# Substitutions in an antibody Fv against a bacterial lipoyl-binding domain-containing protein

Target, a bacterial lipoyl-binding domain-containing protein: MPDLKLAFTAEELGAEKGLLVKWEKELGDWVRKHEVIAICQTNGRKISLKAPVQGVLQKILVEANAYFDAGTVLGILRTVMGGT

Starting Fv, numbered sequentially along each chain: VH: QVQLLESGGKLVKPGGSLRLSCAASGFTFYDYPMIWIRQAPGKGLEWISYISASDRSIIYADSLMGRFTISRDNAKNSLYLQMNSLRTEDTAVYYCARILRRKKGSIPTSRALDHWGQGTLVTVSS VL: DIVMTQSPLSLPVTPGEPASISCRSSQSVQTGSGNNYLEWYLQKPGQSPQLLIYLASNRASGVPDRFSGSGSGTDFTLKISRVEAEDAGVYYCMQSLAVPFTFGGGTKVEIK

Co-folded model of the target and the binder:
């Protein structure tokens, strides 16, 4: 199965930049659909990065306490066909 | 002092099964993700399998999918590798290793394999 | 998977001379914060591998300062300023940005 890029569009972020506050999941962790993977902040408000499908957190590309631009790939989720 | 000690390697015939163990001491085992790595005679290092610290999230090398099973028993400070349907190309020294310093809820600053066991030899031969 | 390519395959070195080993990755192992998730290990004859360098350039505890790592993104180098007899063995790079972690093919350093 293809790897899924985890990112906020500018519309989702509501800004050009965000701050990655912390990761709630570790590299290699299995996550369920809609589970919070990371906590971010934009314009002083909290926004959560959630898993769009279940899978394994395969890469972390932006560490905690780092700023990122809208559209930046924050991590990669390796998906598993059929929810197994 | 951190120690990892593999055991269970022996001579088996193709198609056979074998379970390897890795005994851990000198650290809080349940805080660390663990990895199995193998090295065929005269060859390089090959990552085999990964198991996470807190959730038993598990990843295998693509070439081994379906034949090997990694597991851990945090109460016994032990890591395991169940190997089934063994082939001659599985002949190798098998190492367990830990991933450096995991902290709950934070991104690790390193994922180095800071401690390795001494290895256990698995020979698969007719 | 990220493929790691080392060169040279074999490196005979006279004691006291420098040595340099290259490691290249098929994808960047650098994060947006600038951290390079690249490690170096030494496997001495008859021993298991041991950590030398983590995050591309940091020496592990107890590693002599004649070892240094450098590079970023996809191109990394391990240097030994003055090779000693105890440095003989096979050197491996490994990327730790992505699971599965993957190793280079190894560089055998032989003391002439």
């Amino acid at each position: 199965m293809p790897d899924l890029k985890l990112a906020f569009t500018a519309e989702e972020l509501g800004a050009e930049k965000g701050l990655l506050v912390k990761w709630e999941k570790e590299l290699g962790d299995w996550v369920r659909k809609h589970e919070v993977i990371a906590i971010c902040q934009t314009n002083g408000r909290k926004i959560s990065l959630k898993a769009p499908v279940q899978g394994v957190l395969q890469k972390i590309l932006v560490e905690a306490n780092a700023y990122f631009d809208a559209g930046t790939v924050l991590g990669i989720l390796r998906t598993v066909m059929g929810g197994t | 002092q951190v120690q990892l000690l593999e055991s269970g390697g022996k001579l088996v015939k193709p198609g056979g099964s074998l379970r390897l163990s890795c005994a851990a001491s000198g650290f809080t085992f349940y805080d660390y993700p663990m990895i199995w790595i193998r090295q065929a005679p005269g060859k390089g290092l090959e990552w085999i399998s990964y198991i996470s610290a807190s959730d038993r999230s598990i990843i295998y090398a693509d070439s081994l999918m379906g034949r090997f099973t990694i597991s851990r028993d945090n109460a016994k400070n032990s890591l395991y590798l169940q190997m089934n349907s063994l082939r001659t190309e599985d002949t190798a020294v098998y190492y367990c290793a830990r991933i450096l310093r995991r902290k709950k809820g934070s991104i690790p600053t390193s994922r180095a394999l800071d401690h390795w066991g001494q290895g256990t030899l698995v020979t698969v031969s007719s | 998977d990220i493929v790691m390519t080392q060169s040279p395959l074999s490196l005979p070195v006279t004691p006291g001379e420098p040595a340099s080993i290259s490691c290249r990755s098929s994808q960047s192992v650098q994060t947006g914060s600038g951290n390079n998730y690249l490690e170096w290990y030494l496997q001495k004859p008859g021993q298991s591998p041991q950590l030398l360098i983590y995050l591309a350039s940091n020496r592990a505890s107890g590693v002599p300062d004649r070892f240094s790592g450098s590079g970023s993104g996809t191109d990394f180098t391990l240097k030994i300023s003055r090779v000693e007899a105890e440095d003989a063995g096979v050197y491996y790079c490994m990327q730790s940005l992505a699971v599965p972690f993957t190793f280079g093919g190894g560089t055998k350093v032989e003391i002439k």

All structures and effects here are computed rather than measured, and come from comparing predicted interfaces.

1. VH S57->Y + VL G32->D + VL S33->R + VL L97->E is predicted to be strongly unfavorable relative to the template, the best design so far. In the template, VH S57 lies against target D29 and W30, VL G32 and S33 hydrogen-bond to target L61 and E63 respectively, and VL L97 rests against L61. The candidate cannot be placed reliably, so no single substitution can be blamed.

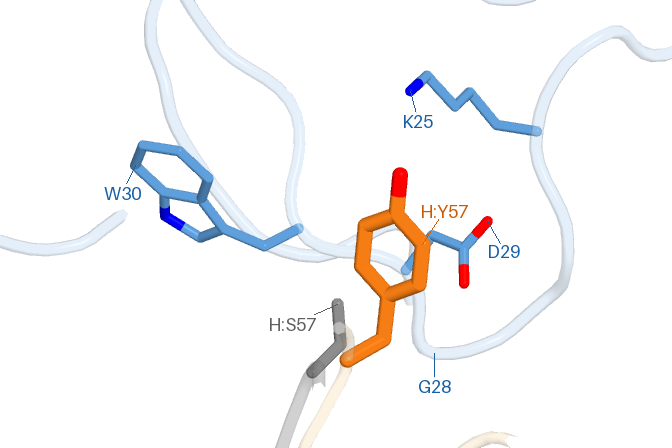
VH S57->Y overlaid on the template's pose near target K25, G28, D29 and W30, with the old side chain gray, the new one orange and the target blue. Throughout, dashed lines are the polar contacts of just the one model drawn; some don't hold up in repeat predictions, and the text doesn't count them.

2. With VL F101->Q, the binder is predicted to bind about as strongly as the template. The phenylalanine in CDR-L3 touches target L27, whereas glutamine finds no lasting partner. This hydrophobic contact appears dispensable, perhaps because VL V99 and VH R111 also cover L27. The template is unchanged.

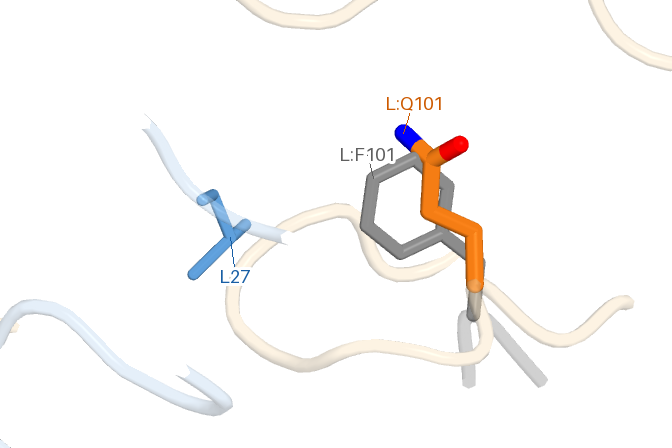
VL F101->Q beside target L27.

3. The substitution VH I107->L is computed to be neutral for binding. Isoleucine at this CDR-H3 position meets target A64, and leucine reaches E63 as well. Moving the branch point of a nonpolar side chain seems to matter little here, and isoleucine stays.

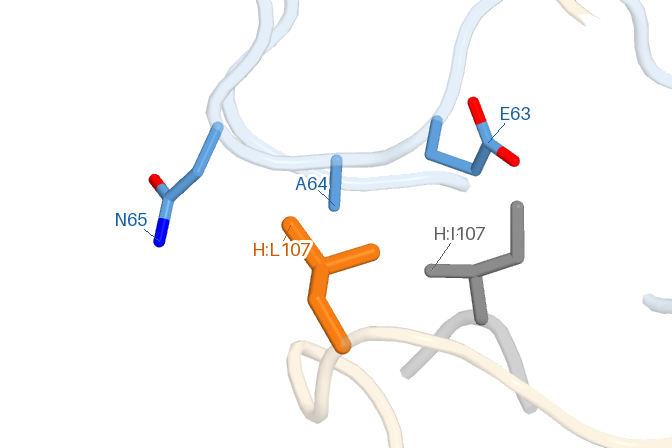
VH I107->L near target E63, A64 and N65, with the old binder overlaid on the new pose.

4. The complex bearing VH Y50->N is predicted to be tighter than the template's. The CDR-H2 tyrosine hydrogen-bonds to the backbone of target L27 and lies against G28, while asparagine makes no persistent contact. VL V99 now reaches G28, but the hydrogen bond from VH S57 to target W30 and the salt bridge from VL D1 to target R78 disappear. These contacts do not readily explain the gain. The candidate becomes the template.

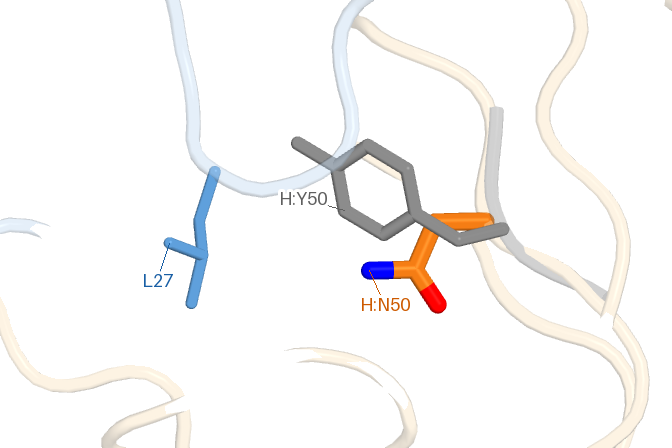
VH Y50->N near target L27, with the old binder overlaid on the new pose.

5. The VH S52->N + VL T31->G + VL Y37->R + VL L97->D candidate is expected to bind far worse, and is set aside. VH S52 only grazes target E26 and D29, but VL T31 and Y37 both hydrogen-bond to target E63, and VL T31 and L97 flank target L61. No dependable pose emerges. Disrupting the L61 and E63 contacts together is a plausible cause, though the individual effects are unresolved.

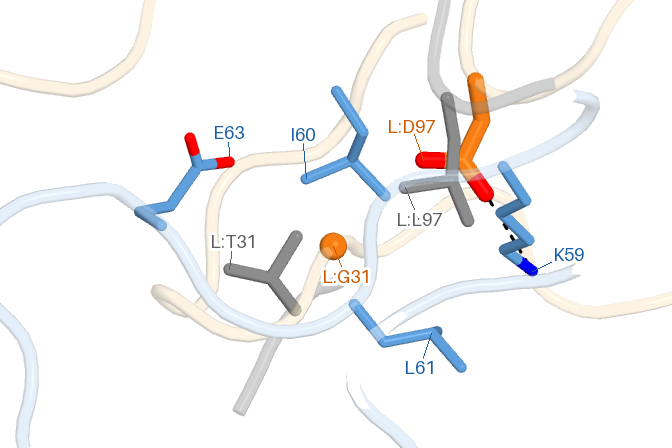
VL L97->D and VL T31->G near target K59, I60, L61 and E63.

6. VH P33->K has no appreciable predicted effect on binding. The CDR-H1 proline just brushes target E26, and the longer lysine settles against it. Although their charges are complementary, no salt bridge appears in this candidate, and the template keeps its proline.

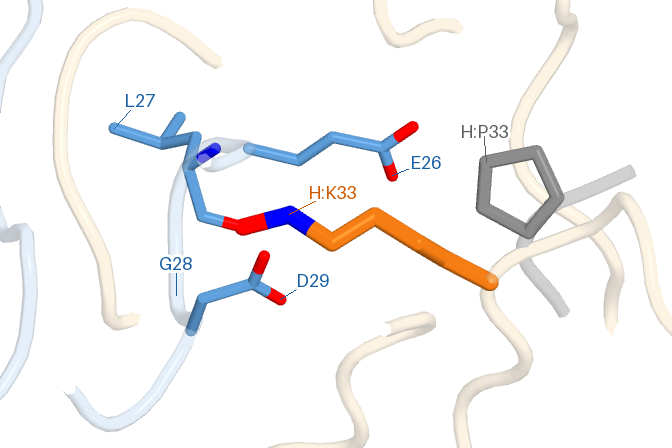
VH P33->K near target E26, L27, G28 and D29.

7. With VH D55->G, the binder is predicted to bind more weakly than the template. Neither residue holds a contact with the target, and VH S57 even regains its hydrogen bond to the target W30 backbone, so the contacts do not account for the loss. Glycine may make CDR-H2 more flexible and costlier to order. Aspartate is retained.

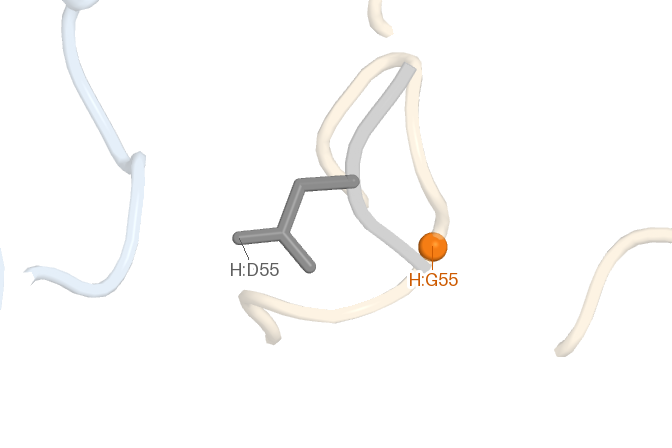
VH D55->G, with the old binder overlaid on the new pose and no target residue close enough to draw.

8. The substitution VH I107->V is computed to be neutral for binding. In the current template, isoleucine has no consistent target contact, and the smaller valine only skims target A64 and N65. Together with the leucine result, this suggests a peripheral position that accepts various aliphatic residues. The template stands.

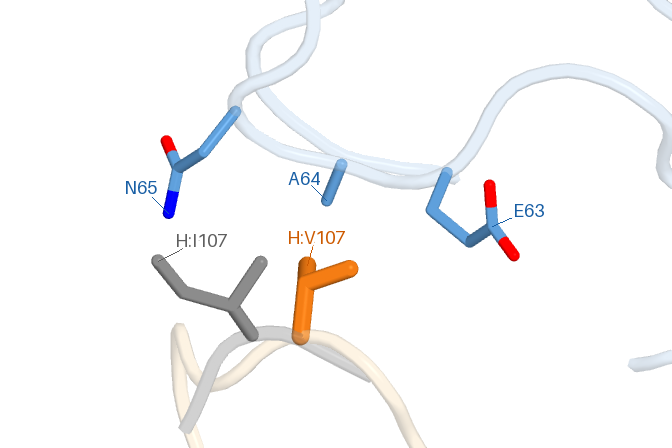
VH I107->V near target E63, A64 and N65.

9. The complex bearing VL L97->P is predicted to be much looser than the template's, and its pose is uncertain. Leucine gives target L61 a hydrophobic partner. Proline could remove that contact and also distort CDR-L3, whose backbone bonds to target Q58. This single substitution suggests that L97 matters, consistent with the poor candidates that included glutamate or aspartate here. Leucine stays.

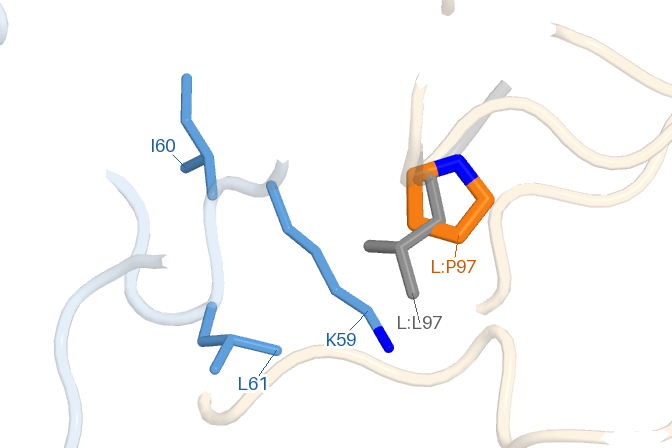
VL L97->P near target K59, I60 and L61.

10. The VL S33->R candidate is expected to bind worse and is not kept. The CDR-L1 serine hydrogen-bonds to target E63. Arginine might seem a natural partner for glutamate, but it lies against target A66 instead. The likely cost is a hydrogen bond given up with no salt bridge in return.

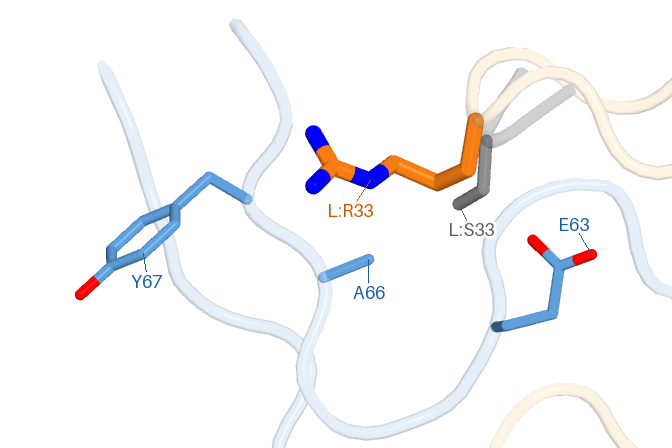
VL S33->R near target E63, A66 and Y67.

11. VL S33->Q is predicted to be favorable. Where serine offers only its hydrogen bond to target E63, glutamine bonds to the E63 backbone and fits against V62, E63 and A66. VL N35 also gains close contact with E63. The amide side chain seems long enough to cover more surface while preserving the polar link that arginine loses. This candidate becomes the template.

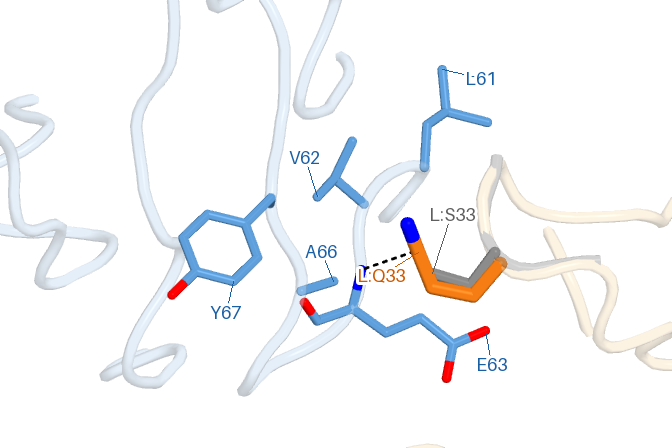
VL S33->Q near target L61, V62, E63, A66 and Y67.

12. With VH P108->I, the binder is predicted to bind about as strongly as the template. The CDR-H3 proline has only a glancing contact with target E63, and isoleucine has none that persists. A salt bridge appears between VH R101 and target E26 without a net benefit, so the substitution is not adopted.

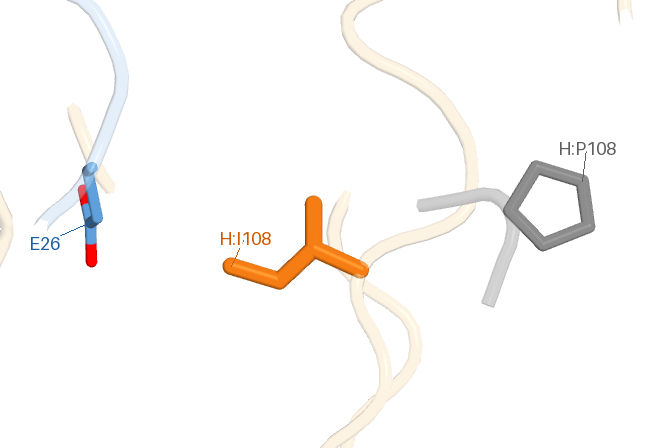
VH P108->I near target E26, with the old binder overlaid on the new pose.

13. The combination VH S54->N + VH I107->V + VL Q33->S + VL V99->I is computed to be destabilizing for binding and is dropped. VH N54 loses serine's faint contact with target D29, while VH V107 meets target E63 and A64. VL I99 keeps its backbone bonds to target Q58 and its contact with L27, but no longer nestles against G28 and Q58. A salt bridge from VH R56 to target E35 also goes, and VL N35 and Y37 sit less closely on target E63. Returning VL 33 to serine undoes the earlier gain and probably contributes, although nothing here isolates it.

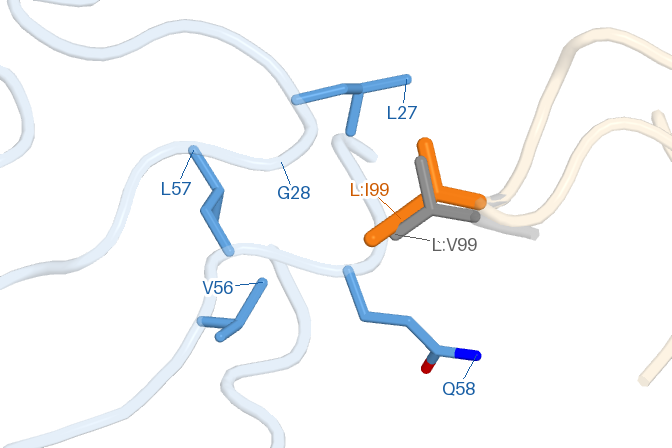
VL V99->I near target L27, G28, V56, L57 and Q58.

14. The complex bearing VH I58->D + VH P108->D + VL Q33->N + VL A98->E is predicted to be far looser than the template's. Both aspartates lose marginal contacts, with target G28 and E63 respectively. VL N33 still bonds to E63 but falls short of V62 and A66. VL E98 adds a hydrogen bond to target Q58 and a salt bridge to K59, yet VL Q27 loses its bond to K59 and VH R56 its bridge to target E35. Added negative charge near acidic target patches may be costly, but the causes cannot be separated. The template is unchanged.

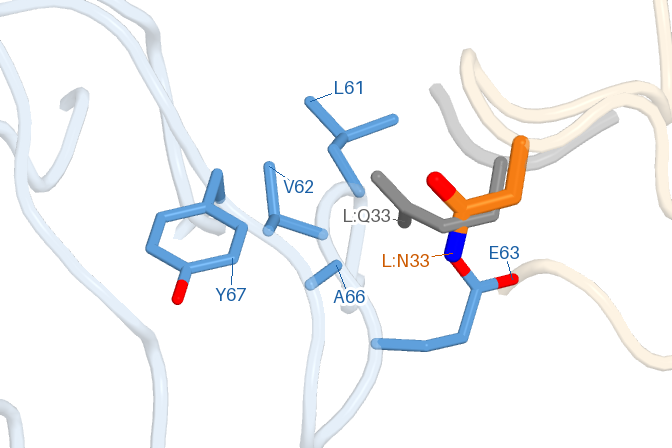
VL Q33->N near target L61, V62, E63, A66 and Y67.

15. The VH S52->Y candidate is expected to bind about the same. In this template, serine hydrogen-bonds to target D29. Tyrosine instead lies along target E26 and L27 and bonds to the L27 backbone, while the salt bridge from VH R56 to target E35 is lost. Gains and losses appear to cancel, and serine stays.

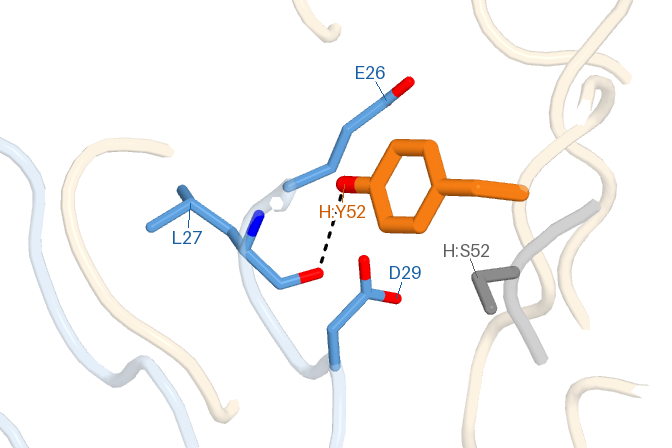
VH S52->Y near target E26, L27 and D29.

16. VH P33->K + VH N50->Y + VH I58->S + VL G32->L is predicted to be favorable, and becomes the template. VH K33 now forms salt bridges with target E26 and D29. The restored VH Y50 lies against target G28 and bonds to its backbone. VH S58 exchanges a light touch on G28 for one on target W30, and VH S57 bonds to W30 again, though VH R56 loses its bridge to target E35. VL L32 preserves glycine's backbone hydrogen bond with target L61 and adds nonpolar contact with V62 and F68. The credit belongs to the set: lysine alone was neutral and asparagine earlier outperformed tyrosine, so context may matter.

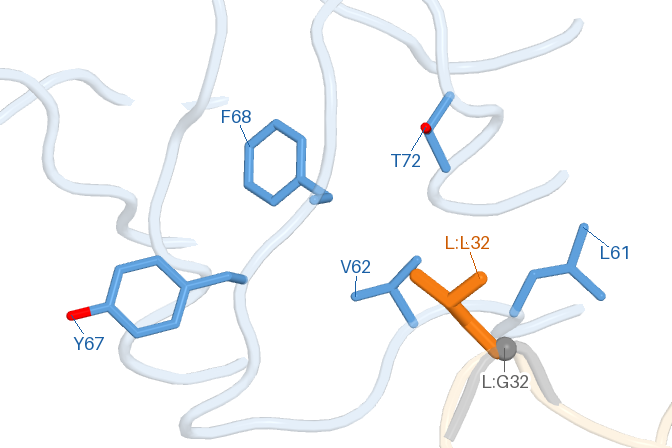
VL G32->L near target L61, V62, Y67, F68 and T72.

17. With VL F101->Y, the binder is predicted to bind about as strongly as the template. Tyrosine makes only slight contact with target L27, where phenylalanine sits snugly, and VL N35 eases away from target E63. As with glutamine, weakening the L27 contact seems to cost little. Phenylalanine stays.

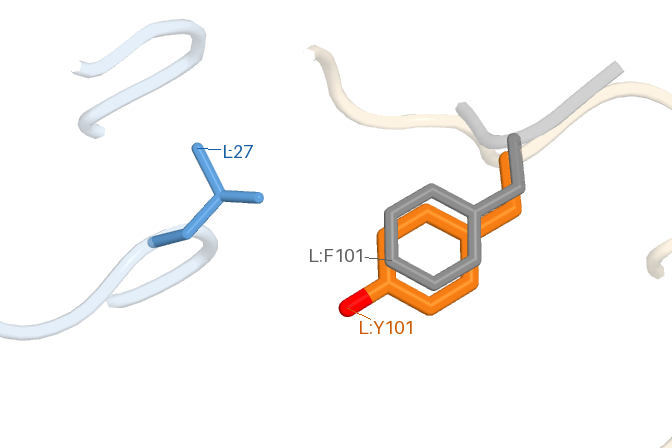
VL F101->Y beside target L27.

The best design overall is candidate 16, which carries VH P33->K + VH I58->S + VL G32->L + VL S33->Q relative to the start. Its interface is modelled with confidence, and it is predicted to bind far better than the starting Fv.

Final sequence: VH: QVQLLESGGKLVKPGGSLRLSCAASGFTFYDYKMIWIRQAPGKGLEWISYISASDRSSIYADSLMGRFTISRDNAKNSLYLQMNSLRTEDTAVYYCARILRRKKGSIPTSRALDHWGQGTLVTVSS VL: DIVMTQSPLSLPVTPGEPASISCRSSQSVQTLQGNNYLEWYLQKPGQSPQLLIYLASNRASGVPDRFSGSGSGTDFTLKISRVEAEDAGVYYCMQSLAVPFTFGGGTKVEIK

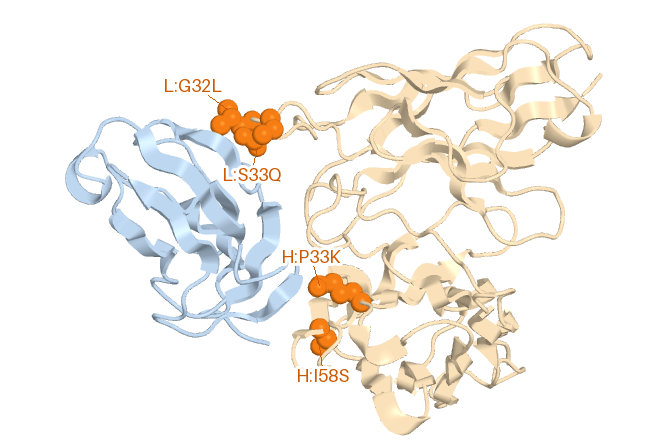
The final complex, with the target pale blue, the binder pale orange and the side chains that differ from the start as orange spheres.

The predictions favor a binder that surrounds the target's L61 to E63 loop with the light chain. Target E63 takes hydrogen bonds from neutral polar residues at VL T31, Q33, N35 and Y37, with glutamine preferred at 33 for its apparent combination of bonding and reach. Nearby, the favored design places VL L32 against target V62 and F68 and retains leucine at VL 97. VL V99 pairs its backbone with the target strand at Q58, while VL Q27 and A98 meet target K59.

On the heavy chain, the favored arrangement sets a positive VH K33 against target E26 and D29, Y50 against target G28, a small polar S57 against target W30 and a nonpolar I59 against target V56. The benefit of K33 and Y50 is seen only in combination. VL 101 and VH 52, 107 and 108 tolerate the single substitutions tried, without predicted gain.

The predictions disfavor proline at VL 97, arginine at VL 33 and glycine at VH 55. Acidic residues at VL 97, several added negative charges at once, and simultaneous changes to the partners of target E63 also warrant caution, although that evidence comes only from combined substitutions.